Editing a minibinder against a Shewanella AAA family ATPase

The binder covers a largely hydrophobic stretch of beta strands, with their flanking loops and helices, on an AAA family ATPase from Shewanella. All structures and changes in binding described here are computed, and none is measured at the bench.

Target sequence, possibly a single domain: MLNRFSGNSLFILDEPEASLSPTRQMTFMATINQLIQKNSQFIIATHSPILLSYPNSTIYRVSEDGFNLINYEETDAYQITQAFLKNPNRMFRELFK

Starting binder, 63 residues: SLPNVVVIEFAEGDPPSEKTRKAFRELFEILLKPYVEAGYEPIAFVSEKMKEDYIIVIKKVLN

The two are predicted to dock like this:
């Protein structure tokens, strides 16, 4: 997808991880890095804990109360994924009650 | 200046409420303002055969 674009651009992407495996999301981040080196910039709306982790990104949380800057560890994607992977059975007990 | 990568996480589920969409539009205007002032203009919505509506490319107009 992004291989067809030259640098010096602003890319605005809405959930670009849709239909991408975790491995392809990693490859996608490598492509983002290559385009940044060519004077491109990115605004990405995503729920992916992989894409949200992009190094040195600025992360906004948007809600009914407005928008604010957050750290990666404060994202819902990180908190839920980390909690699930730490103890899936505890999560299943909450989900299936 | 705008950081190289800005990532946006919506707090609510899908679809977001009207208040959340309004908050996003306000943020988006703030993020885009320096690009508009620098002369960036939309050159096309970029579509793949399966994802037509989710890529917008804005390129600085040179010349």
């Amino acid at each position: 997808m992004l291989n067809r674009f030259s640098g010096n651009s602003l890319f605005i992407l809405d959930e670009p991880e849709a239909s991408l495996s975790p491995t392809r999301q990693m490859t996608f981040m490598a492509t983002i890095n290559q385009l940044i080196q060519k004077n491109s910039q990115f605004i990405i709306a995503t729920h992916s804990p992989i894409l949200l982790s992009y190094p040195n990104s600025t992360i906004y949380r948007v809600s009914e109360d407005g928008f604010n800057l957050i750290n990666y560890e404060e994202t819902d994607a990180y908190q839920i994924t980390q909690a699930f992977l730490k103890n899936p059975n505890r999560m299943f007990r909450e989900l299936f009650k | 200046s705008l950081p190289n990568v800005v990532v946006i996480e919506f707090a609510e589920g899908d679809p977001p409420s009207e208040k959340t969409r309004k908050a996003f539009r306000e943020l988006f205007e703030i993020l885009l303002k320096p690009y508009v002032e620098a002369g960036y203009e939309p050159i096309a919505f970029v579509s793949e055969k399966m994802k037509e509506d989710y890529i917008i490319v804005i390129k600085k107009v040179l010349n």

At the start, binder strand 1 pairs with target F42 to T46 on one side and T58 to V62 on the other. Binder helix 1 lies across target I43, Y60 and F67. Each design is made from, and compared with, the best so far, called the parent. Edits always refer to the binder.

1. The E9K+E48Y variant is predicted to bind about as tightly as the parent. Binder E9 forms a salt bridge with target R61 but sits near the like-charged D76. K9 bridges to target D76 instead and hydrogen bonds to H47, which may be an even trade. Binder position 48 has no stable contact either way. The parent stays.

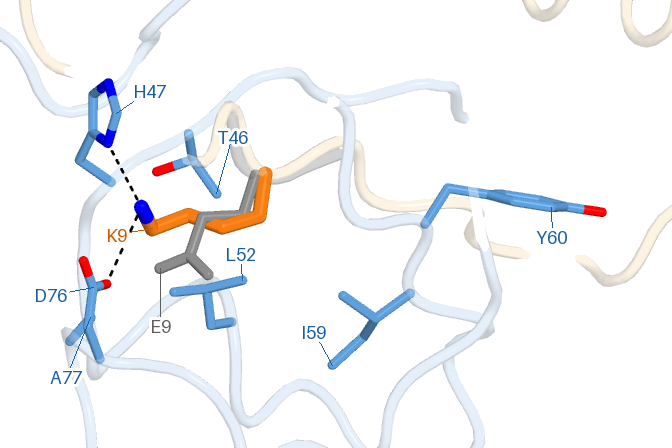
E9K near target H47, L52 and D76, with the old side chain gray, the new one orange and target residues blue. Only one of the repeated predictions is pictured each time, with dashes for its possible hydrogen bonds; some don't hold up in repeat predictions, and the text doesn't count them.

2. Per the model, I8L probably leaves recognition of the target intact. Leucine keeps the backbone hydrogen bonds to target I44 and T46 and still touches A45, while exchanging V62 for I43 and Y60. The site seems to accept either hydrophobic shape. The edit is not kept.

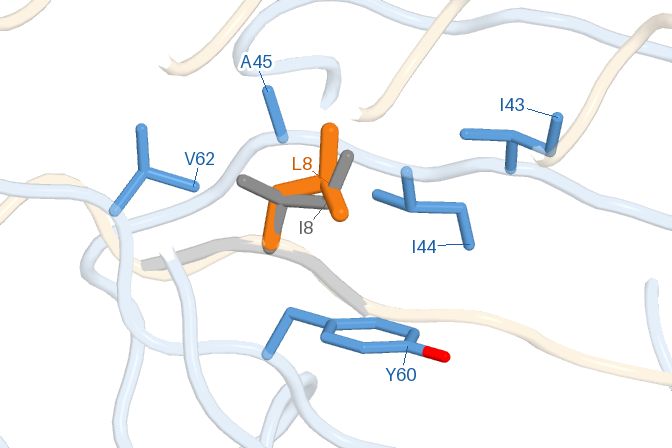
I8L among target I43, A45, Y60 and V62.

3. When Y54H+I58R is applied, predicted binding is about unchanged. In binder helix 2, H54 loses the tyrosine's backbone bond to target D14. R58 retains the isoleucine's contacts with target L10 and I12, plausibly through its aliphatic stem. The parent stays.

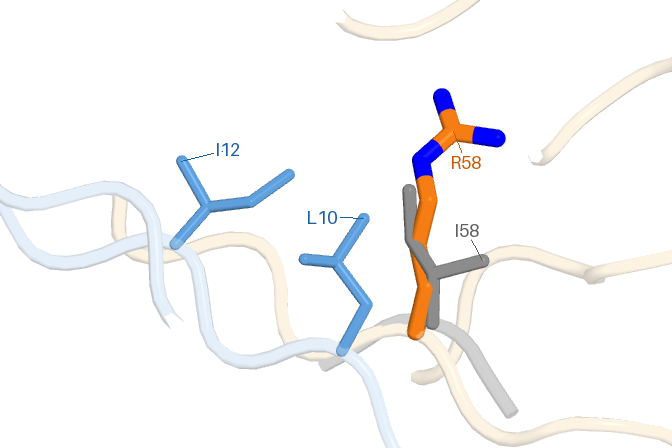
I58R beside target L10 and I12.

4. The E12D+K51R+I58Y variant is predicted to bind more tightly than the parent. Binder D12 remains near the like-charged target E64, R51 only grazes target A18, and Y58 keeps the same partners. Elsewhere, binder A44 reaches target F5 and binder K59 bonds to the backbone of target G7. No single edit can be credited, and all three carry forward.

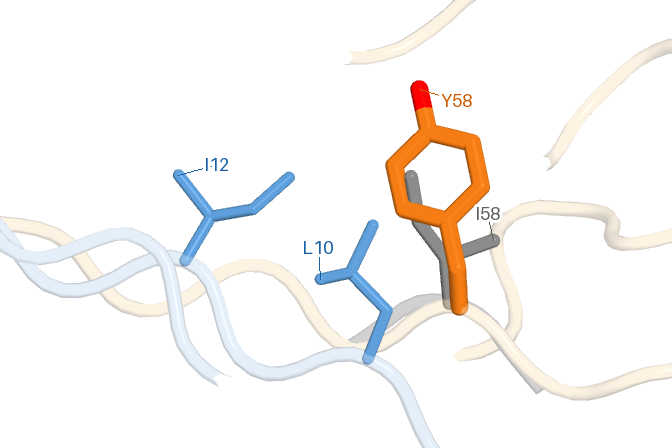
I58Y beside target L10 and I12.

5. Per the model, T20I+F24V+V57G probably impairs recognition. Binder I20 lacks the hydroxyl that lets threonine bond to the backbone of target E64, and G57 has no side chain to rest against target F5 and F11. Binder position 24 only skims target V62 before and after. Any of these edits could contribute, and none is kept.

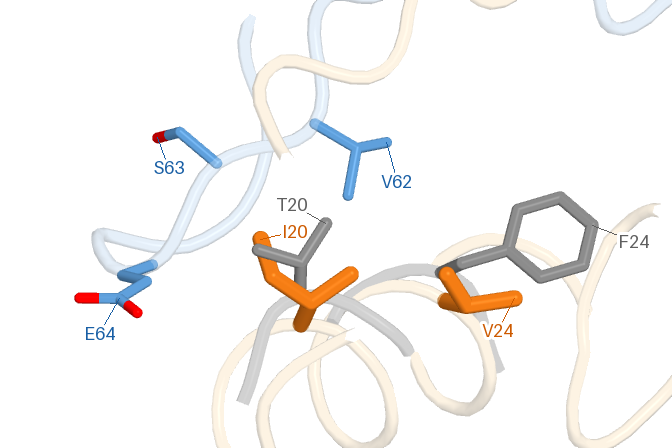
T20I+F24V near target V62, S63 and E64.

6. With V7A+I55E applied, binding is expected to strengthen. Binder A7 keeps its backbone pairing with target T58 and Y60 but no longer reaches L52. E55 gives up hydrophobic contact with target L2 and L13. These losses do not explain the gain, though binder N4 now hydrogen bonds to target Q41 and binder F28 meets target I43. This design becomes the parent.

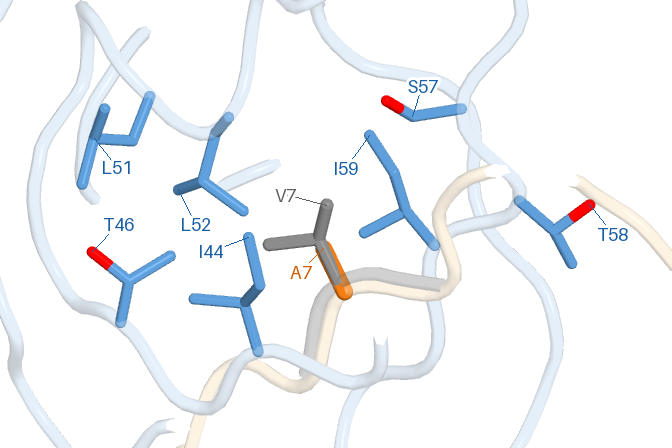
V7A facing target L52, T58 and I59.

7. The E26K variant has about the same predicted affinity as the parent. Both side chains merely brush target F67 from helix 1, so the reversed charge appears to have no partner on the target. The parent stays.

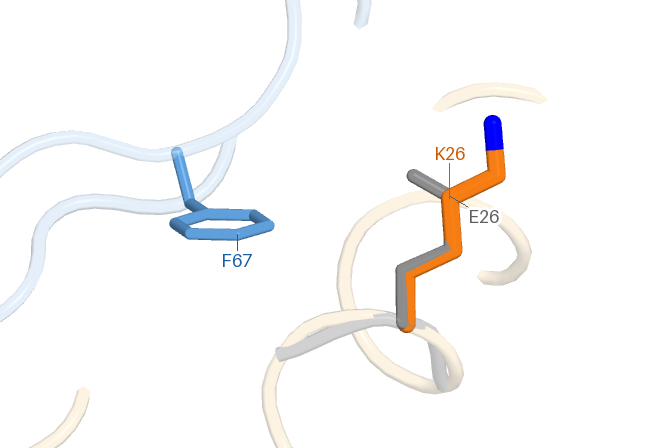
E26K beside target F67.

8. Per the model, E41D probably preserves recognition. In this parent, binder strand 2 pairs with target N8 and L10 through position 41, whereas the starting model paired target L10 with binder position 58. These are backbone bonds, and the shorter aspartate keeps them. The edit is not retained.

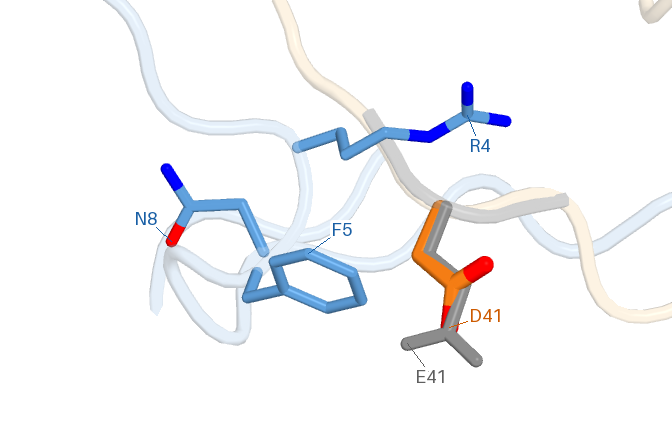
E41D near target R4, F5 and N8.

9. When N4G+L32P+K49P is applied, predicted binding weakens sharply. Binder G4 loses side-chain contact with target I36 and Q41, and P49 loses the lysine's salt bridge to target E15. Binder position 32 hardly engages the target, but proline there may distort helix 1. The causes cannot be separated, and the parent stays.

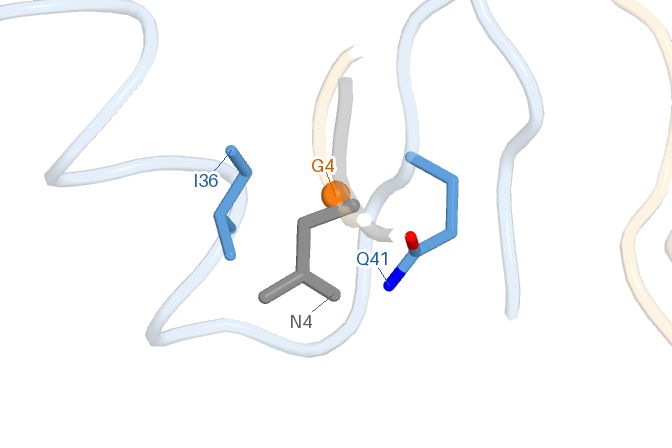
N4G beside target I36 and Q41.

10. The A7Y+F24Y variant is predicted to bind less tightly than the parent. Binder Y7 reaches into a pocket that alanine leaves open, lined by target I44, L51, L52 and I59. Y24, like the phenylalanine, only grazes target V62. The added contacts do not account for the decline, though burying either new hydroxyl could be costly. Both edits are dropped.

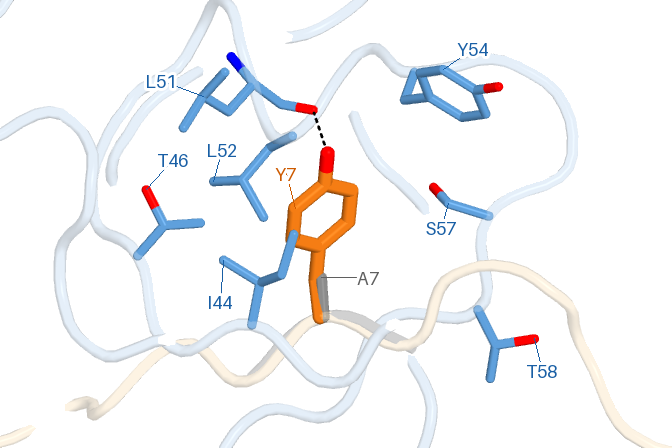
A7Y among target I44, T46, L51 and L52.

11. Per the model, L27I+Y40E+Y58R probably impairs recognition severely. Binder I27 still meets target Y60 and F67. E40 loses most of the tyrosine's contact with target N8, S9 and Q41, and R58 leaves target I12. Replacing packed aromatic rings with charges is a plausible cause. The parent stays.

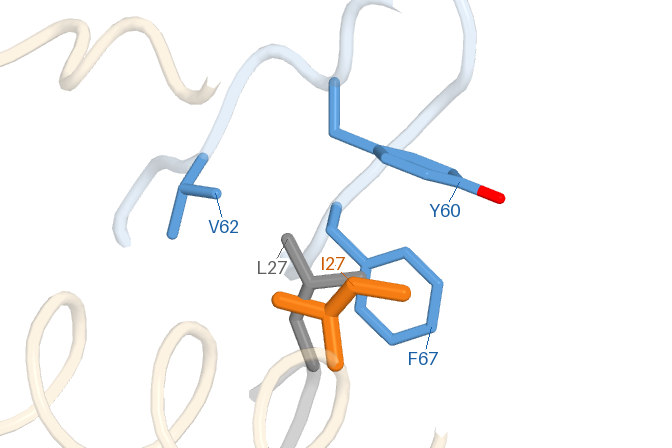
L27I near target Y60, V62 and F67.

12. With E9Q+F24V+L27Y applied, binding is expected to weaken greatly. Binder Q9 keeps the glutamate's contacts without its repulsion from target D76, and V24 remains marginal to the interface. Y27 shifts from target Y60 toward G66, while binder T20 loses its hold on target V62 and E64. Helix 1 may be seated less well. Nothing carries forward.

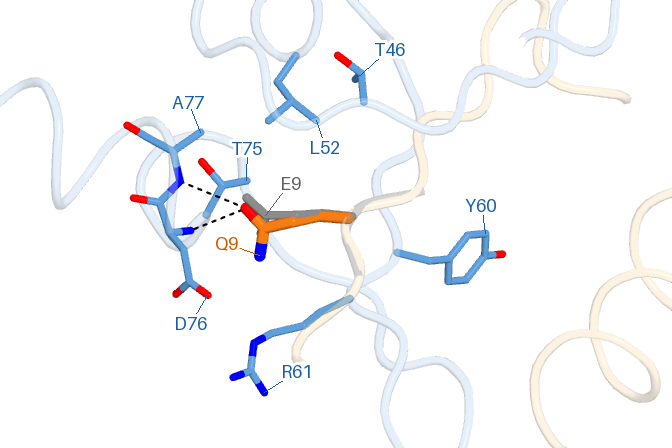
E9Q near target R61, T75, D76 and A77.

13. The A11P variant is predicted to bind about as tightly as the parent. Proline has no amide hydrogen, and the alanine's backbone bond to target V62 disappears. Its ring rests against target R61 and D76, perhaps compensating. The parent stays.

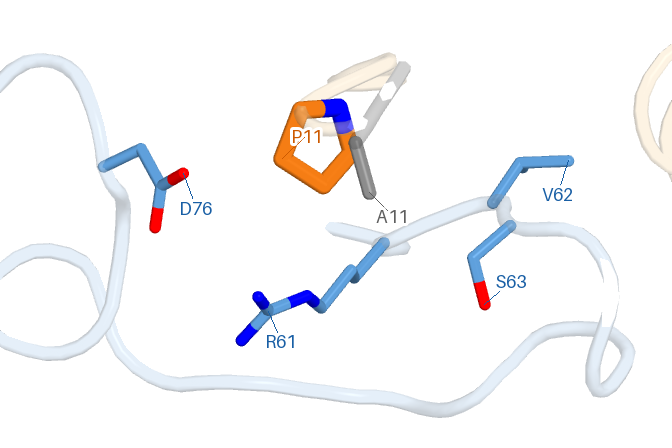
A11P among target R61, V62, S63 and D76.

14. Per the model, Y35M+E41H probably leaves recognition intact. Binder M35 keeps the tyrosine's contact with target L10 and Q41, though not I43. H41 preserves the pairing with target N8 and L10, again suggesting that this position works through its backbone. Neither edit is kept.

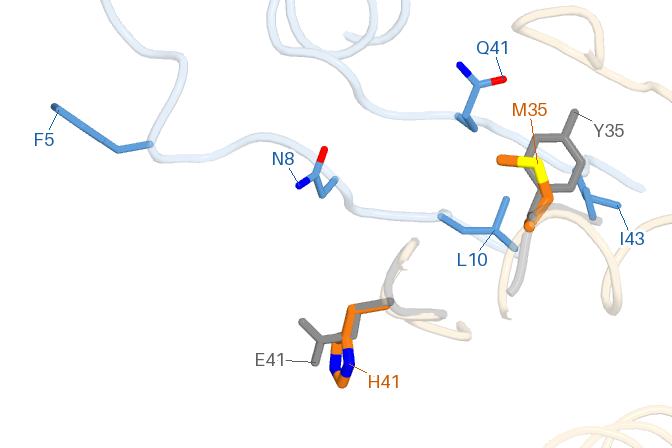
Y35M+E41H near target N8, L10, Q41 and I43.

15. When V6I+I8M+S47A is applied, modelled binding holds about steady. Binder I6 adds contact with target I43 and M8 loses target V62, with strand pairing intact. A47 gives up the serine's side-chain bond to target D14 but keeps the backbone one. Small gains and losses may cancel, and the parent stays.

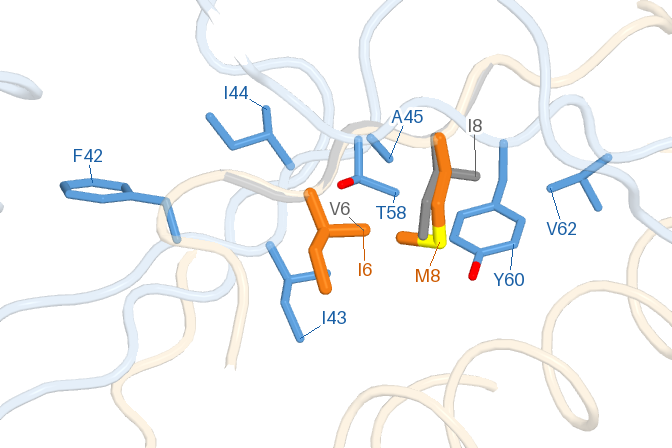
V6I+I8M among target I43, A45, Y60 and V62.

16. The Y58I variant is predicted to bind more tightly than the parent. Both side chains lie against target I12, but with isoleucine restored, binder G39 hydrogen bonds to target S6 and binder E41 meets target F5. The smaller residue may let that target loop settle closer. This design becomes the parent, and it casts doubt on the tyrosine's part in design 4.

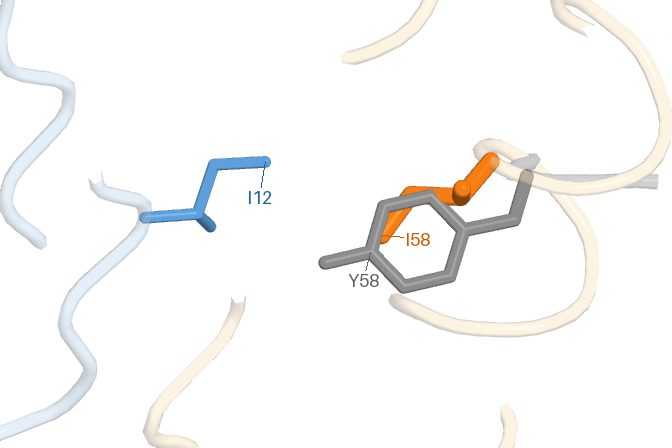
Y58I beside target I12.

17. Per the model, A7D+F24I+A44V probably impairs recognition. Binder I24 and V44 make firmer contact with target V62 and I12 respectively, while binder I58 loses target I12. D7 hydrogen bonds to target S57 but puts a charge against the hydrophobic L52 and I59, where shedding water is probably costly. No edit is isolated, and the parent stays.

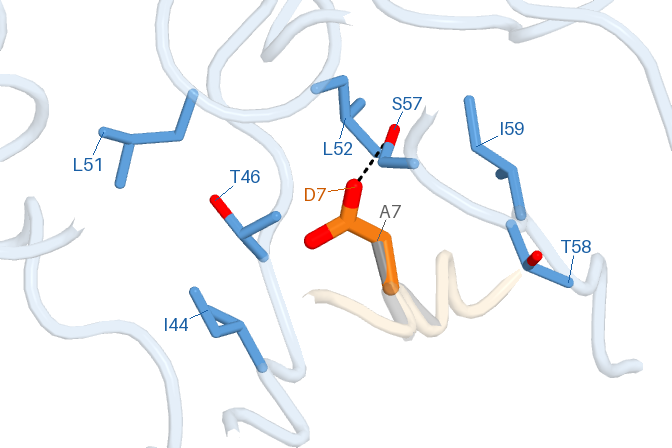
A7D near target L52, S57 and I59.

18. With I8V applied, binding is expected to stay about the same. Valine keeps the backbone bonds to target I44 and T46 and the packing against A45 and V62, so the extra carbon of isoleucine seems dispensable. The edit is not kept.

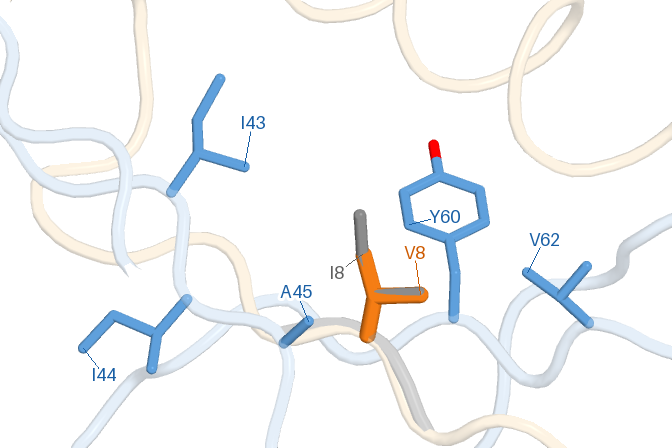
I8V among target I44, A45 and V62.

19. The A7F+A11S variant is predicted to bind about as tightly as the parent. Binder F7 fills the pocket around target I44, L51, L52 and I59, and S11 trades contact with target S63 for a hydrogen bond to D76. A ring evidently can fit at position 7, so bulk alone is unlikely to explain design 10. The parent stays.

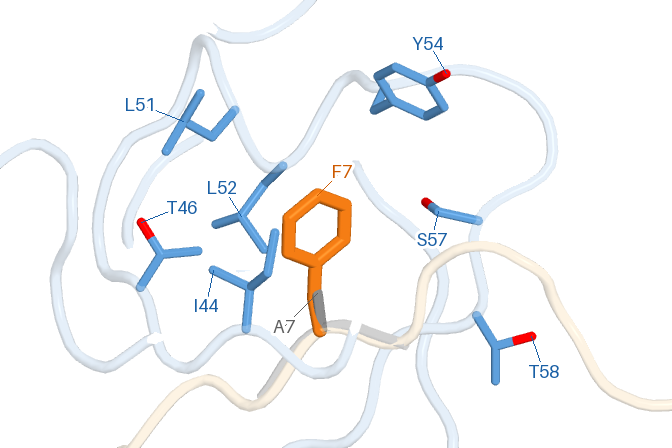
A7F among target I44, L51, L52 and Y54.

The best overall is design 16, which differs from the start by V7A+E12D+K51R+I55E. It is predicted to bind far better than the starting binder, with a confidently modelled interface.

Final sequence: SLPNVVAIEFADGDPPSEKTRKAFRELFEILLKPYVEAGYEPIAFVSEKMREDYEIVIKKVLN

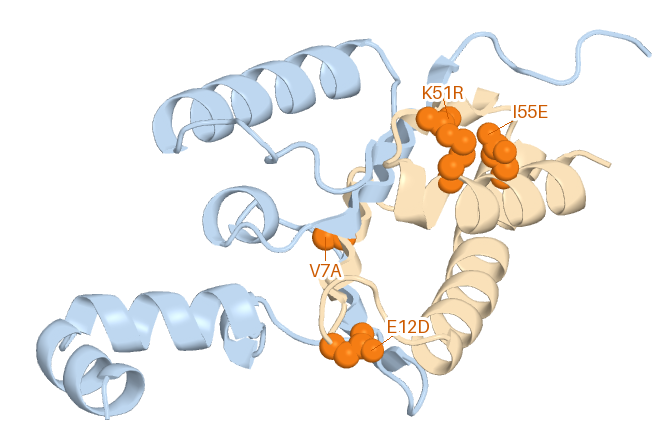
The final complex, with the target pale blue, the binder pale orange and side chains that differ from the start as orange spheres.

The predictions favor a binder built on backbone pairing: binder residues 4 to 11 run between two target strands, and binder strand 2 follows target N8 to D14. Several paired positions are permissive. Binder position 8 accepts various aliphatic side chains, position 41 accepts an acid or histidine, and alanine suffices at 7.

Around this frame, the favored binder places hydrophobic L27, F28 and Y35 over the target's strands, Y40 against target N8, S9 and Q41, and isoleucine rather than tyrosine at 58, the only gain traced to a single edit. Polar binder residues N4, T20 and K49 engage target Q41, E64 and E15 respectively.

The predictions argue against replacing binder F24: every design that does so fares worse despite its slight target contact, perhaps because it supports the binder's own fold. They also disfavor charge at binder positions 7 and 40, tyrosine at 27, glycine at 4 or 57, and proline at 32 or 49, although each of these cautions rests on combined edits.